# Designing an antibody against a DUF2960 protein

The target is a DUF2960 domain-containing protein from Photobacterium damselae.

Target sequence: MAQFQFFYKPDTLRKEITYLDPANEDFAQLKEQLLDRGYVASPYQIHAETESDALIKFRLVHKEYK

Starting antibody Fv, numbered sequentially along each chain: VH: EVQLVESGGGLVQPGGSLRLSCAASGFSVSNYYMHWVRQAPGKGLEWVAYINPDYGSTSYADSVKGRFTISADTSKNTAYLQMNSLRAEDTAVYYCARGDIPNSYLGALAYWGQGTLVTVSS VL: DIQMTQSPSSLSASVGDRVTITCRASQSINRDLAWYQQKPGKAPKLLIYSASYRRSGVPSRFSGSGSGTDFTLTISSLQPEDFATYYCQQYYSSSRTFGQGTKVEIK

This is the structural model for those sequences.
Amino acid sequence: MAQFQFFYKPDTLRKEITYLDPANEDFAQLKEQLLDRGYVASPYQIHAETESDALIKFRLVHKEYK
Amino acid sequence: EVQLVESGGGLVQPGGSLRLSCAASGFSVSNYYMHWVRQAPGKGLEWVAYINPDYGSTSYADSVKGRFTISADTSKNTAYLQMNSLRAEDTAVYYCARGDIPNSYLGALAYWGQGTLVTVSS
Amino acid sequence: DIQMTQSPSSLSASVGDRVTITCRASQSINRDLAWYQQKPGKAPKLLIYSASYRRSGVPSRFSGSGSGTDFTLTISSLQPEDFATYYCQQYYSSSRTFGQGTKVEIK
């Protein structure tokens, strides 16, 4: 089971979503790249077996709060 | 571990067709921009095409528009480059590459295959 | 298309030299620029992304800078394994483009 940090872009229909694995050696730099381009880090940690499952879980949580 | 393996290169006559494959492992091709980049012998790198995983939408270099089609088959975890109406100037090593950020055009090309040679010659 | 122009096209240098390669975009690309190293017979290797961020595992002697239209790759103290061809690439537009390359040779 892996942990996923999600990011979204609030001003573009809020459909632009991506994610990073915090264990990735480049996590900090990739996060900075996303933040520099107007992405916002989600406050929700998502744990899932696969990236596809993580996306499903995040979309449920994200829609519920926005 | 992320790996990309190209196949399908070879010798083809001008006007012919060829389909290249990029078998991916360690990730789902549906979650990343997949790219083709080519390099003619002794020349520099030329980006050829990408496919956007969200919409399946594509982008092509002007030099290949109308002749090449990039696609992906998620059930086989494979990206493809269909090359039609081949010309001598299409002779190159073709690399498959993956962006480094899921579902974002912000991805630099962090992972590359070792390439497959396409020779277009009479 | 956004044109990427590298300078110089080639250079000769000695081990220990400071090497600077520039890349100019025909229009602003913000910080959406990558640098790659390629050795003969090998696939390119990503060194720098977002103009200045080193890929994990890339030696600290490599640094990138710039934004907008003017970008620089610097090798602070050239090592024998750094003799290679270097490419910049913009990923700002859907029509990605590479610079023509800069070959770094042994003097």

Every structure here is predicted, and every verdict on binding is computed from those structures rather than measured.

## Trial 1: heavy-chain Pro102Met

Heavy-chain Pro102Met, in CDR-H3, is predicted to be harmful. In the starting design, the proline rests against target Tyr19 while its backbone hydrogen-bonds to target Thr18, both on a strand. With methionine, the model cannot place the antibody reliably, so there are no new contacts to inspect. Proline's ring restricts the backbone, and a flexible replacement may leave the loop less ready to meet the strand. The starting design remains the incumbent, the one each change has to beat.

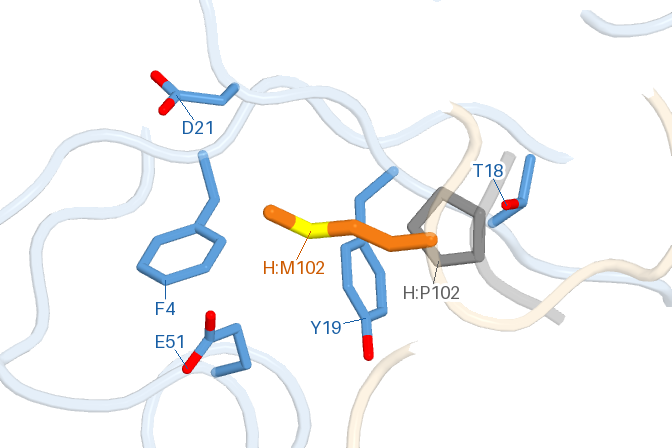
Heavy-chain Pro102Met near target Thr18 and Tyr19, with the old side chain in gray, the new one in orange and target residues in blue. Throughout, dashed lines are the polar contacts of just the one model drawn; the discussion ignores those that don't recur across predictions.

## Trial 2: heavy-chain Pro102Asn

With heavy-chain Pro102Asn, the modelled interaction gets weaker. Again no dependable binding arrangement takes the place of proline's contacts with target Thr18 and Tyr19. A long, greasy side chain and a short, polar one have now both fallen short, which suggests that the position depends on proline's particular shape. Proline stays.

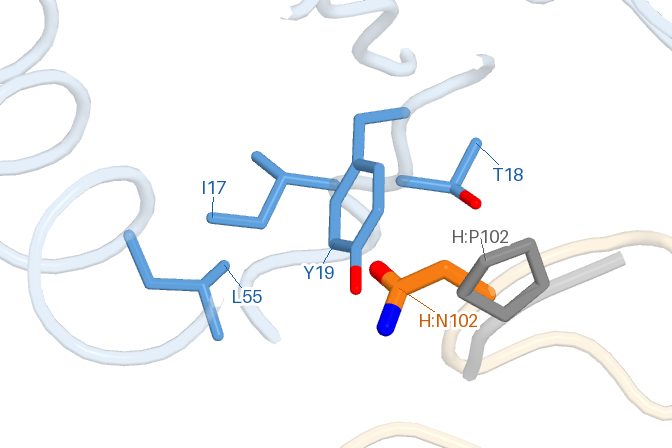
Heavy-chain Pro102Asn with target Ile17, Thr18, Tyr19 and Leu55.

## Trial 3: heavy-chain Ile101Arg + Leu106Arg

Heavy-chain Ile101Arg + Leu106Arg comes out behind in the prediction. In the incumbent's CDR-H3, Ile101 nestles against target Thr18, Leu30 and Leu34, and Leu106 lies against target Arg37 and Tyr39. The variant's position on the target is uncertain. One arginine would bring charge to a largely hydrophobic patch, and the other would approach a target arginine of like charge. Either could be costly, but the trial cannot separate them, and neither is kept.

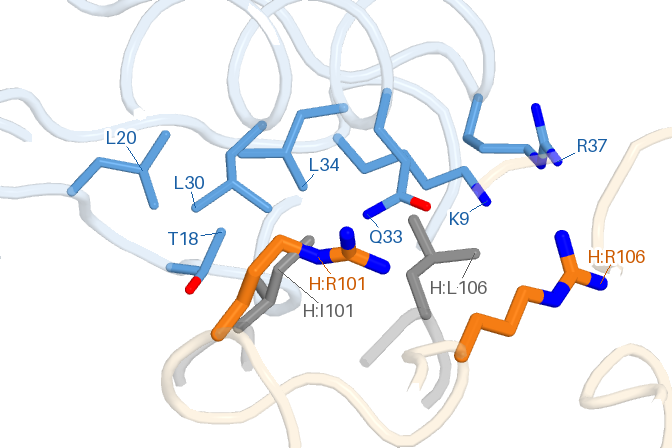
Heavy-chain Ile101Arg + Leu106Arg laid onto the earlier design's pose, with target residues including Thr18, Leu30, Leu34 and Arg37.

## Trial 4: light-chain Tyr49Phe

Light-chain Tyr49Phe is predicted to be helpful. This framework residue, just before CDR-L2, sits against Gln29 and Leu30 on a target helix. Phenylalanine keeps those contacts and also touches target Asp26 in the neighboring loop. The tyrosine's hydroxyl had no hydrogen bond to the target, so removing it may let the ring settle closer without burying an unpaired polar group. This variant becomes the incumbent.

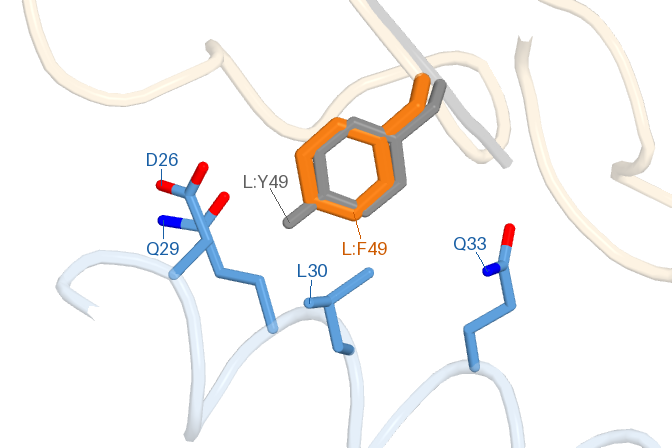
Light-chain Tyr49Phe with target Asp26, Gln29, Leu30 and Gln33.

## Trial 5: light-chain Tyr53Ala + Ser56Glu

Light-chain Tyr53Ala + Ser56Glu, both in CDR-L2, gives a poorer predicted binder. Tyr53 normally covers target Gln29 and Glu32. Ser56 sits against target Glu25 and hydrogen-bonds to it, while its backbone bonds to target Asp26. After the changes, the prediction settles on no trustworthy complex. Alanine removes a broad contact surface and glutamate puts negative charge beside an acidic loop, so either or both could be responsible. The pair is dropped.

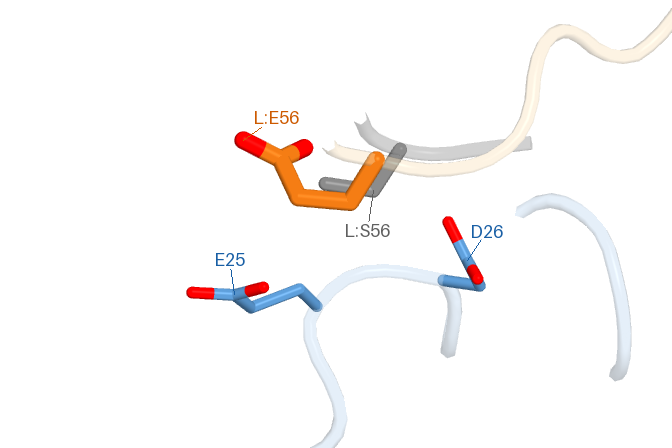
Light-chain Ser56Glu beside target Glu25 and Asp26.

## Trial 6: light-chain Arg54Asn

Light-chain Arg54Asn is predicted to be harmless, though it brings no clear gain. This CDR-L2 arginine only grazes target Asp26 and Gln29, and asparagine retains just a faint touch on Asp26. Nearby, light-chain Ser50 loses contact with target Gln33. Position 54 appears too peripheral for this swap to matter much, and the incumbent keeps its arginine.

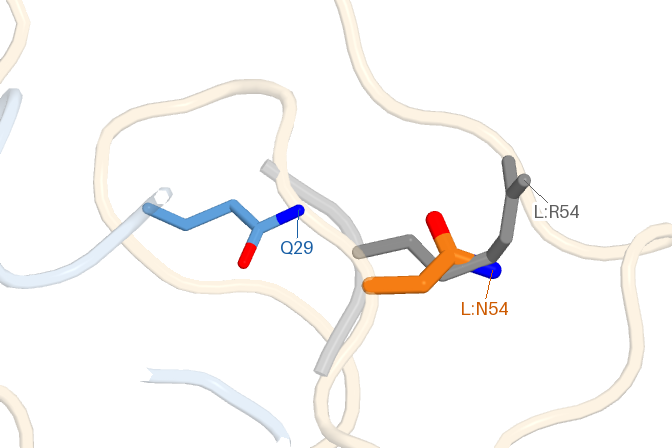
Light-chain Arg54Asn near target Gln29.

## Trial 7: heavy-chain Tyr55Ser + Leu106Phe

Heavy-chain Tyr55Ser + Leu106Phe comes out ahead in the prediction. Position 55, in CDR-H2, has no consistent contact with the target as either tyrosine or serine. At position 106, the incumbent's leucine leans on target Arg37, whereas phenylalanine reaches both Arg37 and Gln33.

A flat aromatic ring is well suited to lying along the long side chains of arginine and glutamine. That makes it a plausible source of the gain, but neither change is tested alone, so the credit belongs to the pair. Both are carried forward.

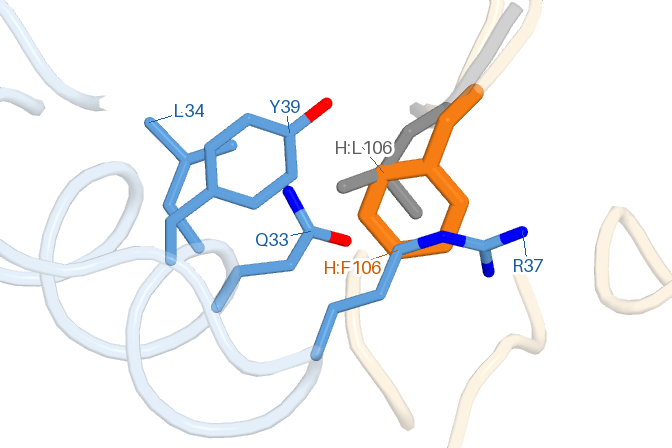
Heavy-chain Leu106Phe with target Gln33, Leu34, Arg37 and Tyr39.

## Trial 8: heavy-chain Asn103Leu

With heavy-chain Asn103Leu, the modelled interaction gets much stronger. The CDR-H3 asparagine makes a hydrogen bond to the backbone of target Ile17. Leucine gives up that bond and instead tucks against target Ile17, Tyr19 and Leu55, where a strand meets a helix.

The two side chains are similar in size, but these surroundings are hydrophobic. Covering them with leucine probably gains more than the hydrogen bond supplied, since a polar group must shed its water to form such a bond. Leu103 joins the incumbent.

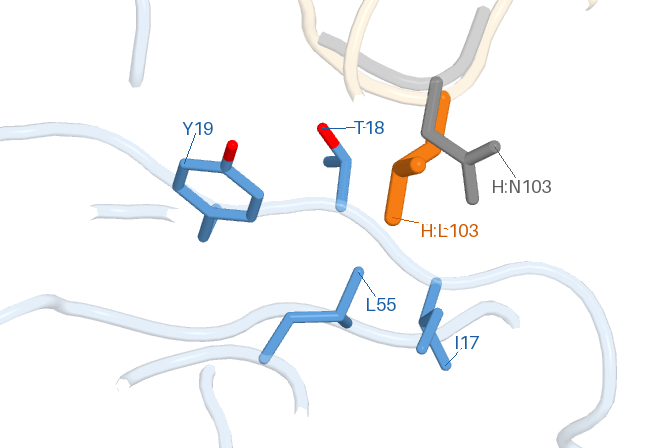
Heavy-chain Asn103Leu with target Ile17, Thr18, Tyr19 and Leu55.

## Trial 9: light-chain Asp32Gln

Light-chain Asp32Gln leaves predicted binding about level. The CDR-L1 aspartate forms a salt bridge with target Arg37, which glutamine replaces with a hydrogen bond. The backbone of light-chain Tyr92 also picks up a bond to Arg37, and heavy-chain Phe106 reaches target Leu34, while light-chain Ser50 loses target Gln33. These shifts seem to balance, suggesting that a neutral polar partner can serve Arg37 about as well as a charged one. The incumbent retains Asp32.

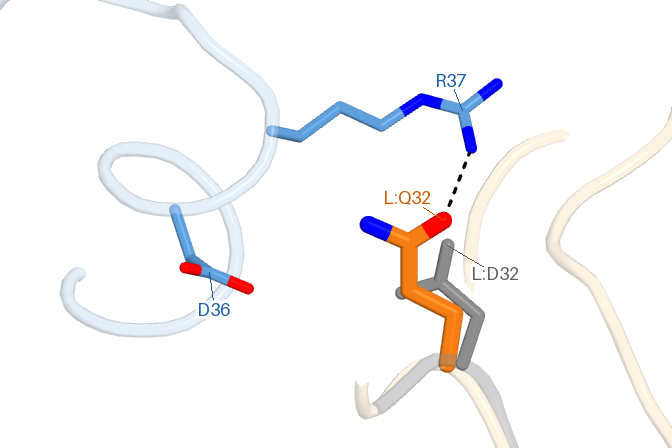
Light-chain Asp32Gln with target Asp36 and Arg37.

## Trial 10: heavy-chain Tyr32Phe

Heavy-chain Tyr32Phe makes a poorer predicted binder. In CDR-H1, the tyrosine both touches target Glu51 and hydrogen-bonds to it. Phenylalanine preserves the ring contact but has no hydroxyl to offer the carboxylate, which likely explains the setback. The same substitution helped at light-chain position 49, where the hydroxyl had no partner on the target. Here it has one, and tyrosine stays.

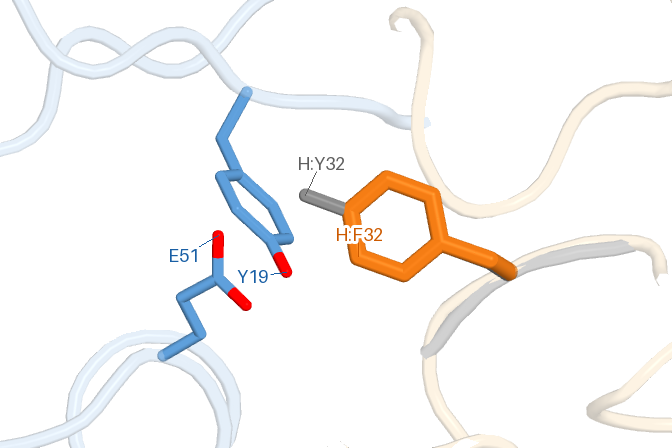
Heavy-chain Tyr32Phe with target Tyr19 and Glu51.

## Trial 11: heavy-chain Phe106Tyr

Heavy-chain Phe106Tyr is predicted to be harmless, with little to choose between the two residues. Tyrosine lies against target Gln33 and Arg37 just as phenylalanine does, and the backbone of light-chain Tyr92 gains a hydrogen bond to Arg37. The shared ring appears to be what counts, with the extra hydroxyl simply tolerated. Phe106 remains in the incumbent.

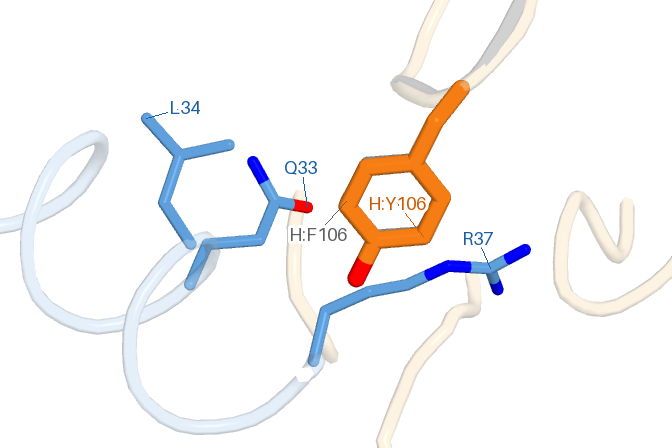
Heavy-chain Phe106Tyr with target Gln33, Leu34 and Arg37.

## Trial 12: light-chain Arg55Glu

Light-chain Arg55Glu comes out far behind in the prediction. The CDR-L2 arginine merely brushes target Asp26, yet with glutamate the model no longer finds a reliable way to dock the antibody. So light a contact does not explain so large a loss. Reversing the charge near target Glu25 and Asp26 may turn attraction into repulsion, or the arginine may help support the antibody's own loops. It is left in place.

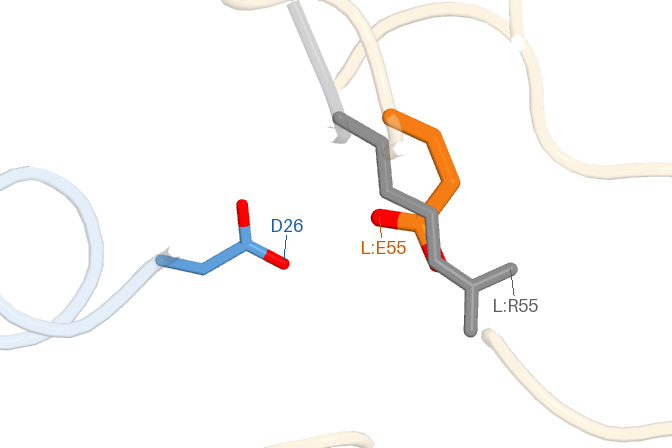
Light-chain Arg55Glu near target Asp26.

## Trial 13: heavy-chain Phe106His

Under heavy-chain Phe106His, the modelled interaction gets much weaker. Histidine still touches target Arg37 but loses phenylalanine's contact with target Gln33. Next door, heavy-chain Tyr105 also loses the hydrogen bond it makes to Arg37 in the incumbent. Aromatic character alone is evidently not enough: the smaller, more polar ring may cover this part of the helix less well than phenylalanine or tyrosine. The change is discarded.

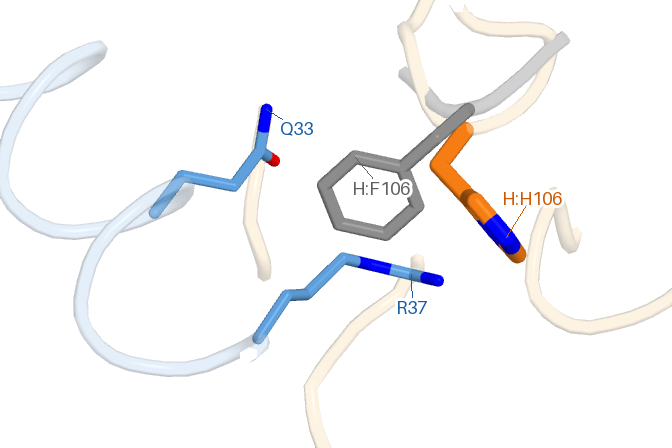
Heavy-chain Phe106His with target Gln33 and Arg37.

## Trial 14: light-chain Tyr53Leu

Light-chain Tyr53Leu is predicted to be very harmful. Leucine touches the same target residues as tyrosine, Gln29 and Glu32, but contacts shift elsewhere. Light-chain Arg31 gains a salt bridge to target Asp36, and the backbone of light-chain Arg54 bonds to target Gln29. Meanwhile, heavy-chain Tyr105 loses its bond to target Arg37, and light-chain Phe49 loses touch with target Asp26.

These exchanges do not clearly account for the size of the drop. Tyrosine's broad ring may help set how the antibody sits on the helix, a reading that also fits the earlier variant containing Tyr53Ala. Tyr53 is retained.

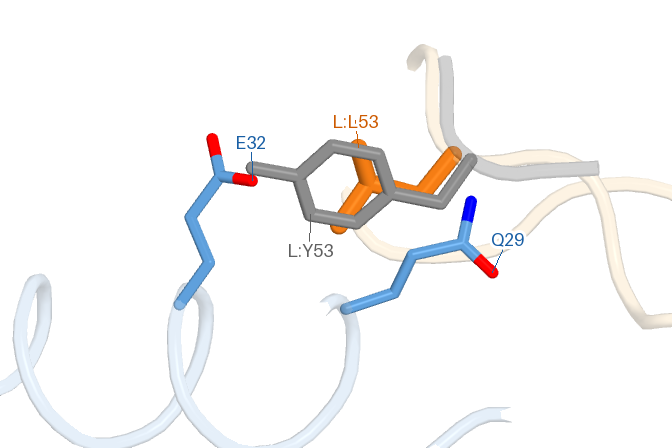
Light-chain Tyr53Leu with target Gln29 and Glu32.

## Trial 15: heavy-chain Tyr105Arg

Heavy-chain Tyr105Arg comes out behind in the prediction. The CDR-H3 tyrosine hydrogen-bonds to target Arg37, whereas arginine makes no lasting contact with the target. Heavy-chain Phe106 also slips off target Gln33, although heavy-chain Ile101 gains contact with target Leu30. Arginine cannot accept a hydrogen bond through its charged tip and would tend to repel Arg37, which probably costs the loop a foothold. The incumbent stands.

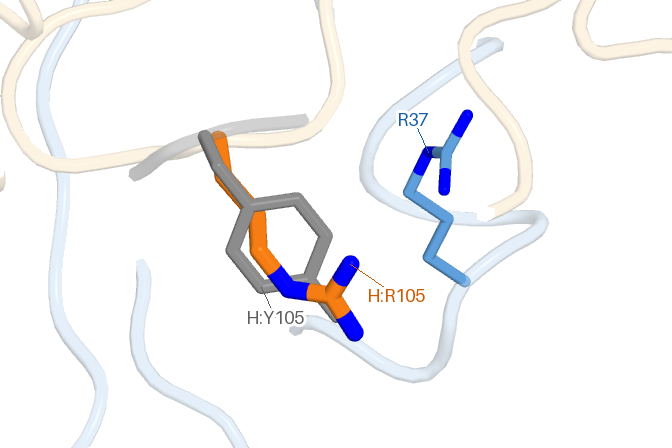
Heavy-chain Tyr105Arg near target Arg37.

## The final design

The best design is the incumbent established in trial 8. It carries light-chain Tyr49Phe and heavy-chain Tyr55Ser + Asn103Leu + Leu106Phe. It is a far better predicted binder than the starting antibody, and its interface is modelled with confidence.

Final sequence: VH: EVQLVESGGGLVQPGGSLRLSCAASGFSVSNYYMHWVRQAPGKGLEWVAYINPDSGSTSYADSVKGRFTISADTSKNTAYLQMNSLRAEDTAVYYCARGDIPLSYFGALAYWGQGTLVTVSS VL: DIQMTQSPSSLSASVGDRVTITCRASQSINRDLAWYQQKPGKAPKLLIFSASYRRSGVPSRFSGSGSGTDFTLTISSLQPEDFATYYCQQYYSSSRTFGQGTKVEIK

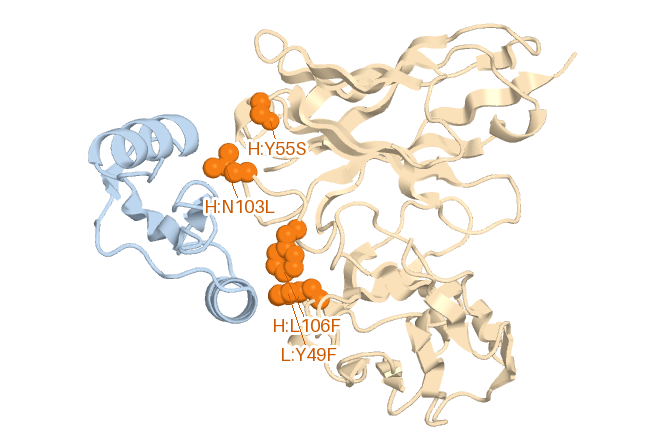
The whole final complex, with the target in pale blue, the antibody in pale orange and side chains that differ from the start as orange spheres.

## What this target wants from a binder

The predictions favor a largely hydrophobic CDR-H3 against the target's strand and helices. The clearest gain comes from leucine at heavy-chain 103, covering target Ile17, Tyr19 and Leu55. Beside it, heavy-chain Pro102 is preferred at target Thr18 and Tyr19, and heavy-chain Ile101 meets target Thr18 and Leu34.

Along the helix surface from target Gln29 to Arg37, the models favor broad aromatic rings: phenylalanine at light-chain 49, tyrosine at light-chain 53, and either at heavy-chain 106. Hydroxyls appear worth keeping where they have partners, as heavy-chain Tyr32 does in target Glu51 and heavy-chain Tyr105 in target Arg37. Light-chain 32 can serve Arg37 with either aspartate or glutamine.

The predictions argue against replacing heavy-chain Pro102, shrinking light-chain Tyr53 or putting histidine at heavy-chain 106. They also caution against positive charge near target Arg37 and added negative charge near target Glu25 and Asp26, where light-chain Arg55 is favored despite its slight contact.